Designing a minibinder against a bacterial Trm112 family protein

The target is a bacterial protein of the Trm112 family, and the sequence used here may be a single domain of it.

Target sequence: MINEELLNIIVCPETKQDLVIAESNIVEKINTLIENGELLNRSKQKVTEKIDGGLIQKDDRKYLYPIRDEIPILLIDESIALEGVL

The starting binder is a helical miniprotein of 64 residues: SGKFKELMDAFRKKYGDKMADEFIEVLGDKHDKAKKVIDEIEDDEELNSKFIKFMETWHDRKNS

Co-folded model of the target and the binder:
């Protein structure tokens, strides 16, 4: 689980929106796509490592930033478009 | 001198001014909140460790 104090001090690096924890069904769908080798991030690179969770833009809900080992990966290029995942 | 400044100075010393300035831009408007939170609970080893790991992970992935 991501540290709550850390969550309170981060924003979407692209739009500066607040971030919220992704629902578990979204994380499960993303991990299924990763396992099948079917997921590309925003830089069009295949995502090969499963995620432990994600942070989603509070307002737009268009992109997810992975969480791995309780650390958010706040890089636009590694973010995952939720269009087509939902 | 607070804990946030100490952590950011160490990051700047290790990786240079450009990377440190870019990381501060990642925090955006919340860098003041980050300073307040980290300074207010500066003996919280878990938070400090997680923040360090967050900065290091960001740097490593940005420069991979």
């Amino acid at each position: 689980m991501i540290n709550e104090e850390l969550l309170n001090i981060i924003v979407c690096p692209e739009t500066k929106q607040d971030l919220v924890i992704a629902e578990s069904n979204i994380v499960e769908k993303i991990n299924t796509l990763i396992e099948n080798g079917e997921l590309l991030n925003r830089s069009k690179q295949k995502v090969t490592e499963k995620i432990d969770g994600g942070l989603i833009q509070k307002d737009d809900r268009k992109y997810l930033y992975p969480i791995r080992d309780e650390i958010p990966i706040l890089l636009i290029d590694e973010s995952i478009a939720l269009e087509g995942v939902l | 001198s607070g804990k946030f400044k100490e952590l950011m100075d160490a990051f700047r010393k290790k990786y240079g001014d450009k990377m440190a300035d870019e990381f501060i831009e990642v925090l955006g408007d919340k860098h003041d909140k980050a300073k307040k939170v980290i300074d207010e609970i500066e003996d919280d080893e878990e938070l400090n460790s997680k923040f360090i790991k967050f900065m290091e992970t960001w740097h490593d992935r940005k420069n991979s």

The site on the target draws on two stretches of its chain. One includes the helical residues Glu5, Leu6, Asn8 and Ile9 and a loop carrying Ile10, Val11, Pro13, Lys16 and Asp18. The other runs from Arg68 through a loop containing Glu70, Ile71, Pro72, Ile73, Leu74 and Leu75 to Glu78.

All structures and binding outcomes here are computed predictions, and none has been measured in an experiment. Each step mutates the parent sequence, meaning the best design so far, and is compared with it.

What happens when E25D and V26L are made together in the binder's second helix? The variant is expected to be a much stronger binder. Binder Asp25 keeps the backbone hydrogen bond that Glu25 makes to target Lys16. Binder Val26 only grazes target Val11 and Lys16, whereas Leu26 rests against target Pro13. The longer nonpolar side chain plausibly reaches the proline ring better, although this step alone cannot separate the two mutations. Both are carried into the new parent sequence.

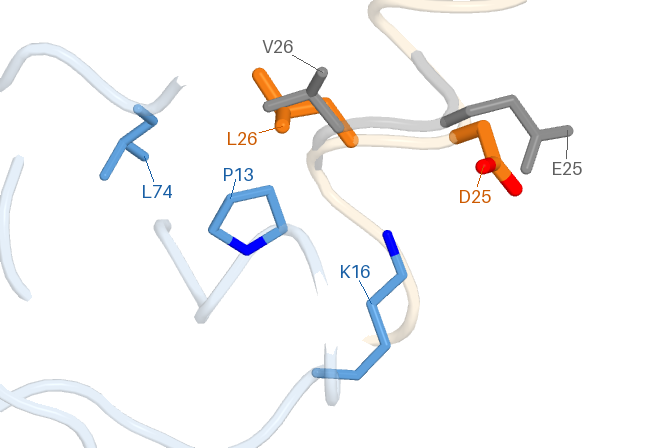
E25D and V26L near target Pro13, Lys16 and Leu74, with old side chains in gray, new ones in orange and target residues in blue. Dashes in these pictures mark polar contacts in a single prediction; the discussion ignores those that don't recur across predictions.

What does R61D do in the fourth helix? It is expected to reduce affinity sharply. Binder Arg61 lies against target Ile73, Leu75 and Glu78 and forms a salt bridge with Glu78, despite the like charge of target Arg68 nearby. With Asp61, the binder cannot be placed reliably. A short acidic side chain probably gives up the nonpolar contact and repels Glu78, and the parent sequence keeps its arginine.

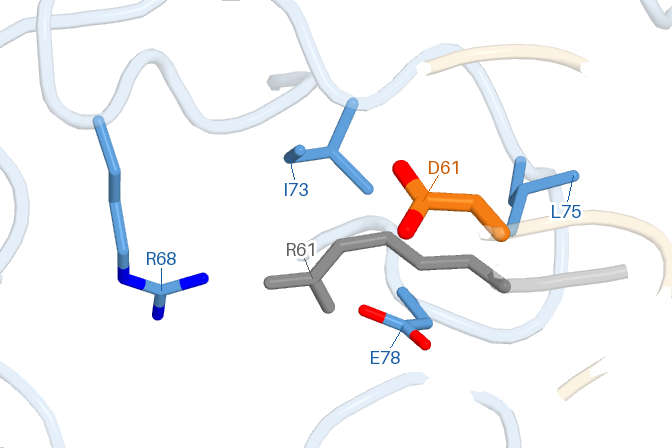
R61D with target Arg68, Ile73, Leu75 and Glu78.

How does D32E, in the third helix, compare? It is predicted to be tolerated, ranking about level with the parent sequence. Neither acid makes a lasting contact with the target, so an extra methylene group presumably has little to act on. The mutation is not kept.

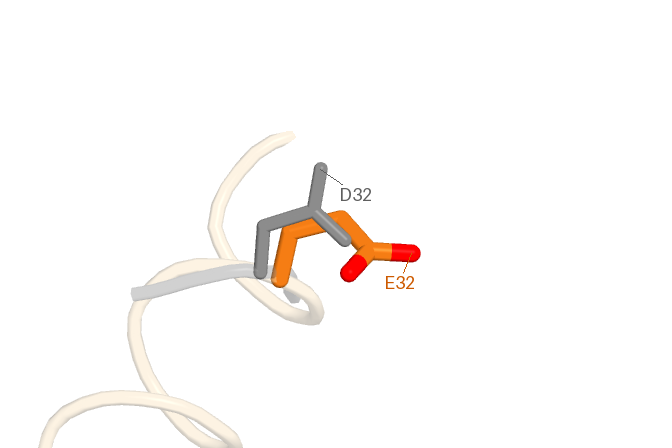
D32E, with no target residue near enough to be drawn.

What follows from W58Y in the fourth helix? The modelled interaction gets much weaker, so Trp58 stays. Either aromatic ring touches target Leu75, and binder Leu26 even gains a contact with target Leu74. The contacts do not explain the loss, though the larger tryptophan ring may cover Leu75 more fully.

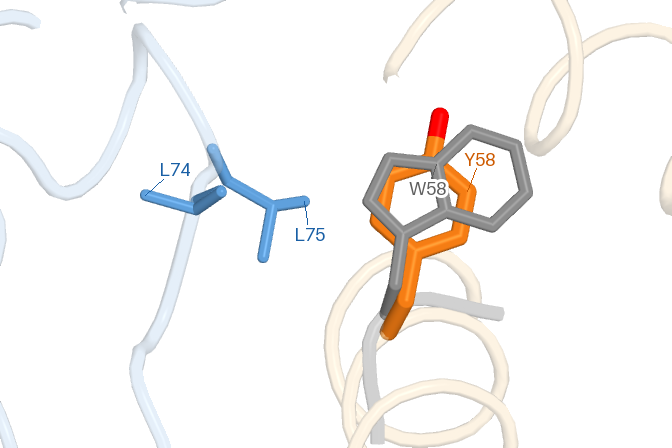
W58Y beside target Leu74 and Leu75.

Where does A34R, in the third helix, leave the design? It ranks about the same and is not carried forward. Binder Ala34 sits snugly against target Ile9, which Arg34 only brushes. Elsewhere, binder Leu26 gains a hydrogen bond between its backbone and that of target Val11, plus a contact with target Leu74, and binder Leu27 meets Ile9. Meanwhile binder Lys30 loses its packing with target Ile9 and Val11, as does binder Leu47 with target Glu5. These gains and losses appear to cancel.

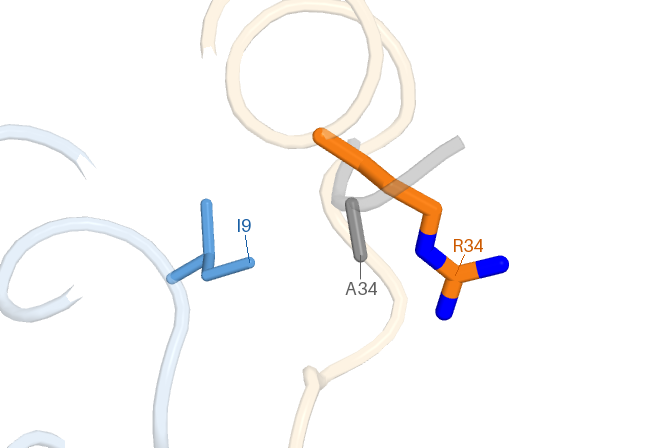
A34R next to target Ile9.

What is the effect of K62F near the end of the fourth helix? It is predicted to be severely damaging. Binder Lys62 leans on target Leu75, but the phenylalanine variant yields no dependable arrangement of the complex. Although a ring might seem a natural partner for leucine, this spot may need the flexibility or charge of lysine, which is retained.

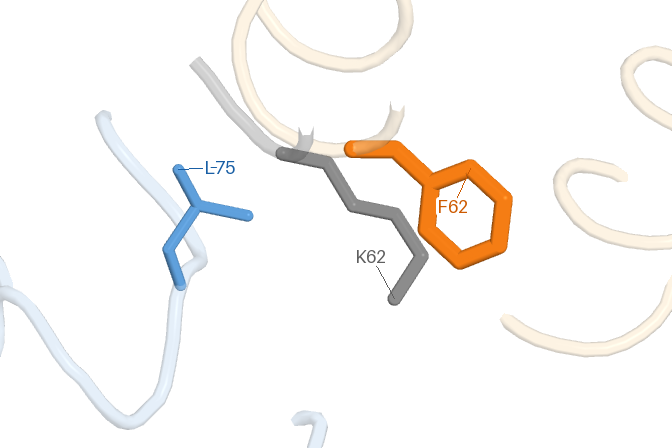
K62F next to target Leu75.

How does the binder fare with K30N in the third helix and E46N in the fourth? It is expected to be a weaker binder, and both mutations are dropped. Binder Lys30 hydrogen-bonds to the backbone of target Asn8, lies along target Ile9 and Val11, and forms a salt bridge with target Asp18. Asn30 merely skims the target from Asn8 to Val11. Binder Asn46 removes a like charge near target Glu70 and lightly touches target Asn3. Losing lysine's reach and charge may outweigh that relief, but neither mutation is tested alone.

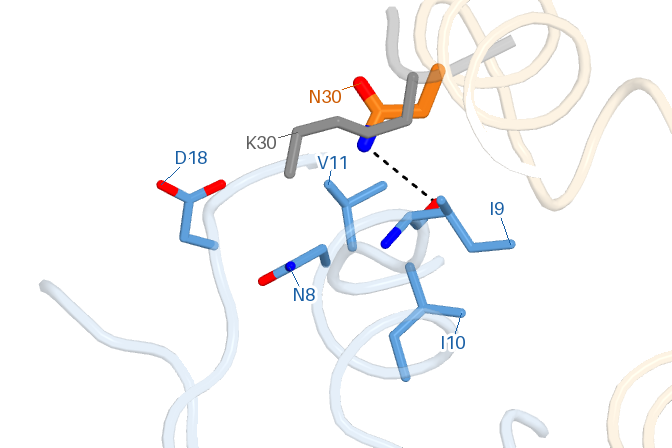
K30N with target Asn8, Ile9, Ile10, Val11 and Asp18.

What comes of pairing I41K, in a binder loop, with R61W? The pair ranks far lower and is set aside. In the parent sequence, Ile41 has only a glancing contact with target Glu5, while Arg61 pairs with target Glu78. The variant's placement is too uncertain to read new contacts. Loss of the salt bridge would fit the R61D result, but Lys41 may contribute too.

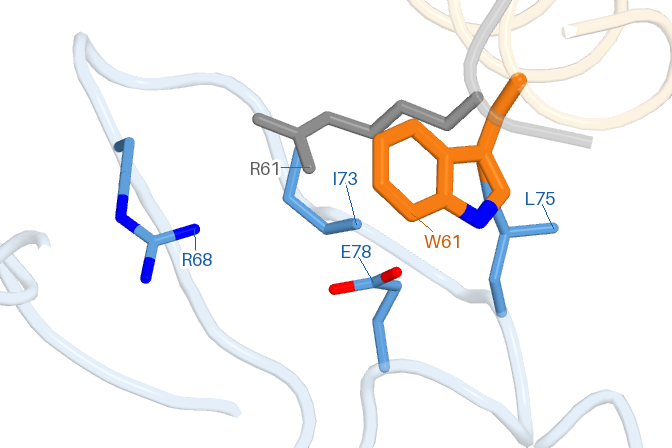
R61W with target Arg68, Ile73, Leu75 and Glu78.

What if the second helix takes L26K? This is expected to reduce affinity greatly, so Leu26 remains. Leucine's contact with target Pro13 gives way to a complex with no trustworthy geometry. A charged group is probably a poor match for the nonpolar proline ring, particularly with target Lys16 nearby.

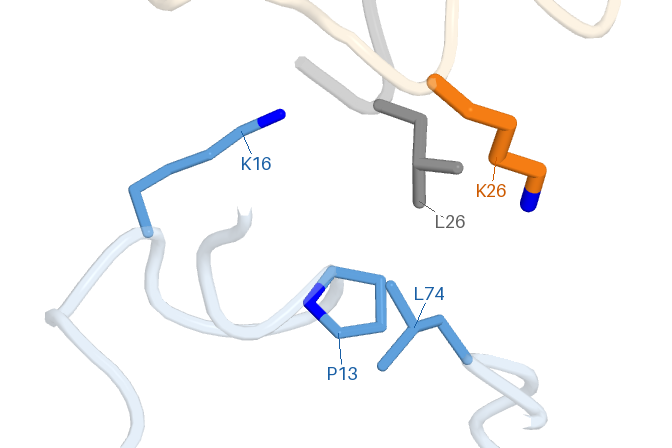
L26K near target Pro13, Lys16 and Leu74.

How do D25F and K30A act together? The modelled interaction gets far weaker, and neither is kept. Binder Phe25 preserves the backbone hydrogen bond to target Lys16, and binder Leu26 gains one to the same residue. Binder Ala30 still touches target Val11 but lacks lysine's links to target Asn8, Ile9 and Asp18. Those losses are a likely cause, though a cost from the phenylalanine cannot be excluded.

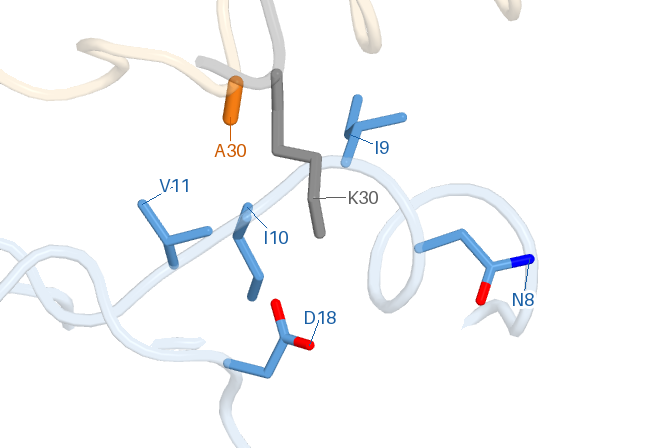
K30A with target Asn8, Ile9, Ile10, Val11 and Asp18.

What do F51Y and F54N do in the fourth helix? Together they are predicted to be highly damaging. Binder Phe51 contacts target Ile9, and binder Phe54 nestles among target Leu6, Ile10, Pro72 and Leu74, bridging both stretches of the site. The variant has no reliably modelled position on the target. Polar groups probably suit this greasy patch poorly, although each mutation's share is unknown. Both phenylalanines stay.

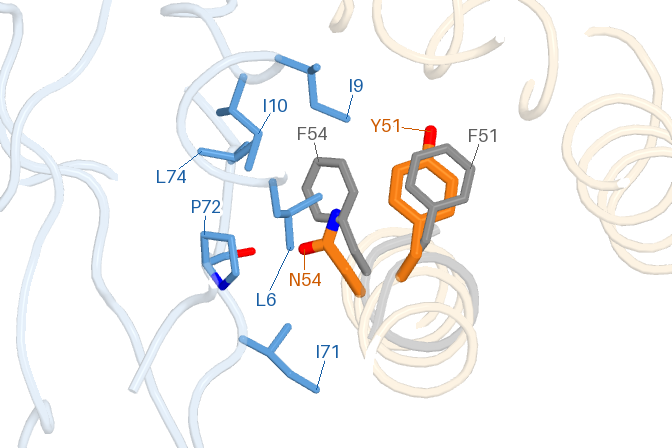
F51Y and F54N among target Leu6, Ile9, Ile10, Ile71, Pro72 and Leu74.

How does L26N compare with the parent sequence? It ranks lower and is not adopted. Where binder Leu26 presses against target Pro13, Asn26 makes only faint contact with target Val11, Pro13 and Lys16. Asparagine branches much as leucine does, but its smaller, polar end seems less able to cover the ring.

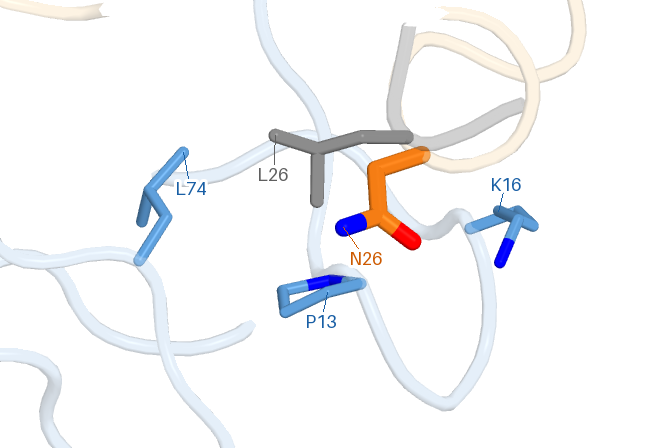
L26N near target Pro13, Lys16 and Leu74.

What about L26I together with N48L in the fourth helix? This step is expected to reduce affinity, leaving the parent sequence unchanged. Binder Ile26 still meets target Pro13, and position 48 has no consistent target contact before or after. Binder Leu47 gains a contact with target Asn3, while binder Phe54 loses one with target Leu6. Isoleucine's branching near the backbone may shift the fit, or Leu48 may act indirectly.

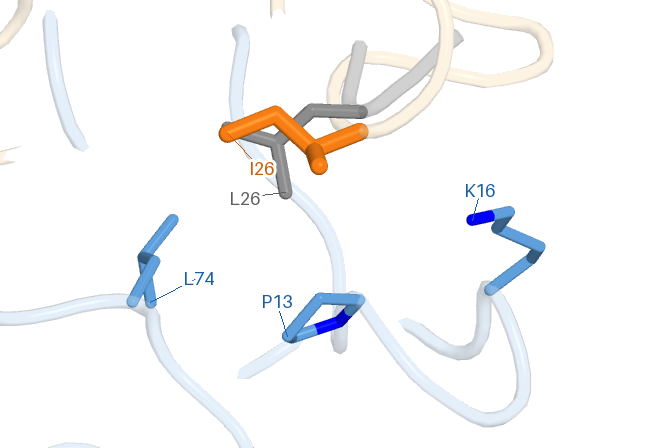
L26I near target Pro13, Lys16 and Leu74.

What results from combining L26R and R61N? The variant is expected to be a far weaker binder and is discarded. It replaces both the leucine that covers target Pro13 and the arginine that pairs with target Glu78, and its binding geometry is unresolved. Earlier steps suggest that either change could be costly.

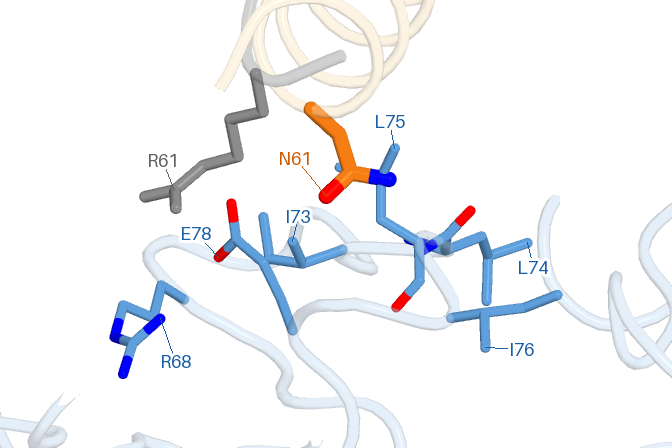
R61N, with the variant laid onto the earlier design's pose, near target Arg68, Ile73, Leu75 and Glu78.

What does I41N do in the loop between the third and fourth helices? It is expected to enhance affinity, and it joins E25D and V26L in the parent sequence. Binder Ile41 scarcely reaches target Glu5, and Asn41 has no persistent target contact, so the contacts do not account for the gain. Asparagine may simply suit the loop's shape or its exposure to water.

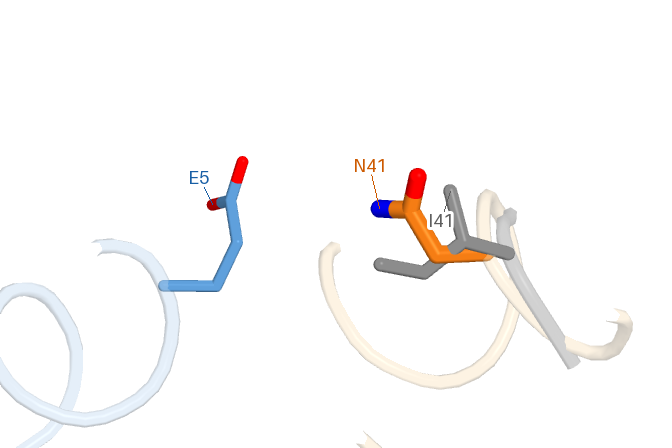
I41N near target Glu5.

How does this parent sequence respond to L26N plus V37I in the third helix? The modelled interaction gets much weaker, and the pair is rejected. Binder Asn26 again only brushes target Val11, Pro13 and Lys16, and binder Asp25 loses its backbone hydrogen bond to Lys16. Binder Ile37 touches target Glu5 and Ile9, as valine does. The drop exceeds that for L26N alone, but either the bulkier Ile37 or the changed parent sequence could lie behind the difference.

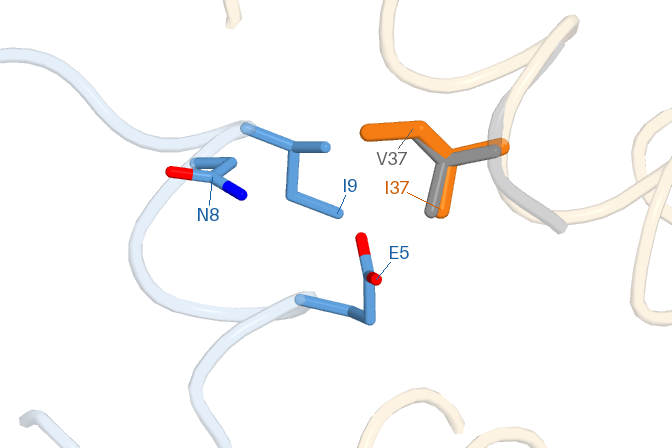
V37I with target Glu5, Asn8 and Ile9.

What happens when D25E restores the starting residue at that position? It is predicted to be tolerated, with essentially no change in rank, and Asp25 stays. Both acids make the backbone hydrogen bond to target Lys16, which need not depend on side-chain length. This suggests that V26L supplies most of the gain in the first step.

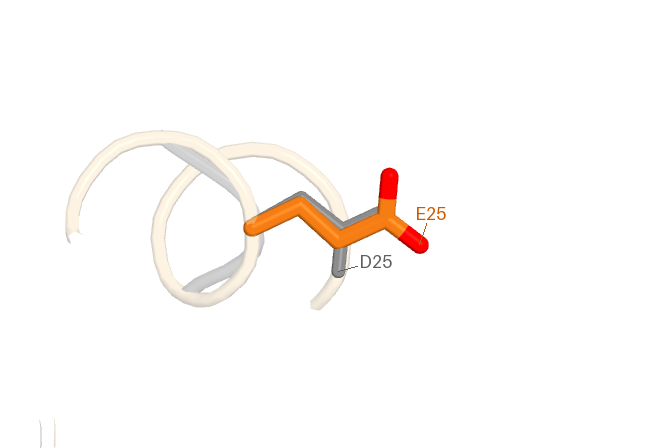
D25E, with no target residue close enough to be shown.

The best design overall carries E25D, V26L and I41N. It ranks far higher than the start, and its interface is predicted with confidence.

Final sequence: SGKFKELMDAFRKKYGDKMADEFIDLLGDKHDKAKKVIDENEDDEELNSKFIKFMETWHDRKNS

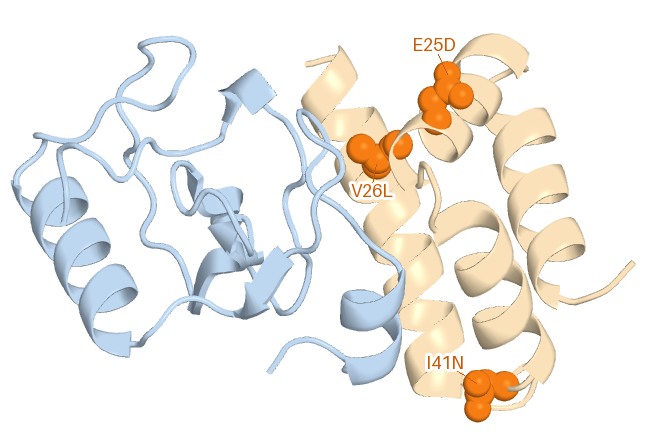
The whole final complex, with the target in pale blue, the binder in pale orange and side chains that differ from the start as orange spheres.

Against this target, the predictions favor a nonpolar binder face flanked by long, positively charged side chains. Binder position 26 does best with leucine against target Pro13, while designs with valine, isoleucine, asparagine, lysine or arginine there rank lower. Binder Phe51 and Phe54 cover the patch around target Leu6, Ile9, Ile10, Pro72 and Leu74, with binder Ala34 and Val37 also meeting Ile9. At target Leu75, the predictions prefer binder Trp58 to tyrosine and binder Lys62 to phenylalanine.

They also favor keeping binder Arg61 and, on evidence from paired mutations only, Lys30, which combine nonpolar contact with salt bridges to target Glu78 and Asp18 respectively. Either acid serves at binder positions 25 and 32, and asparagine is preferred to isoleucine at loop position 41. The changes to avoid, as modelled, are polar or charged groups facing target Pro13, polar replacements for the phenylalanine pair, and mutations that remove the reach and positive charge of binder positions 30 and 61.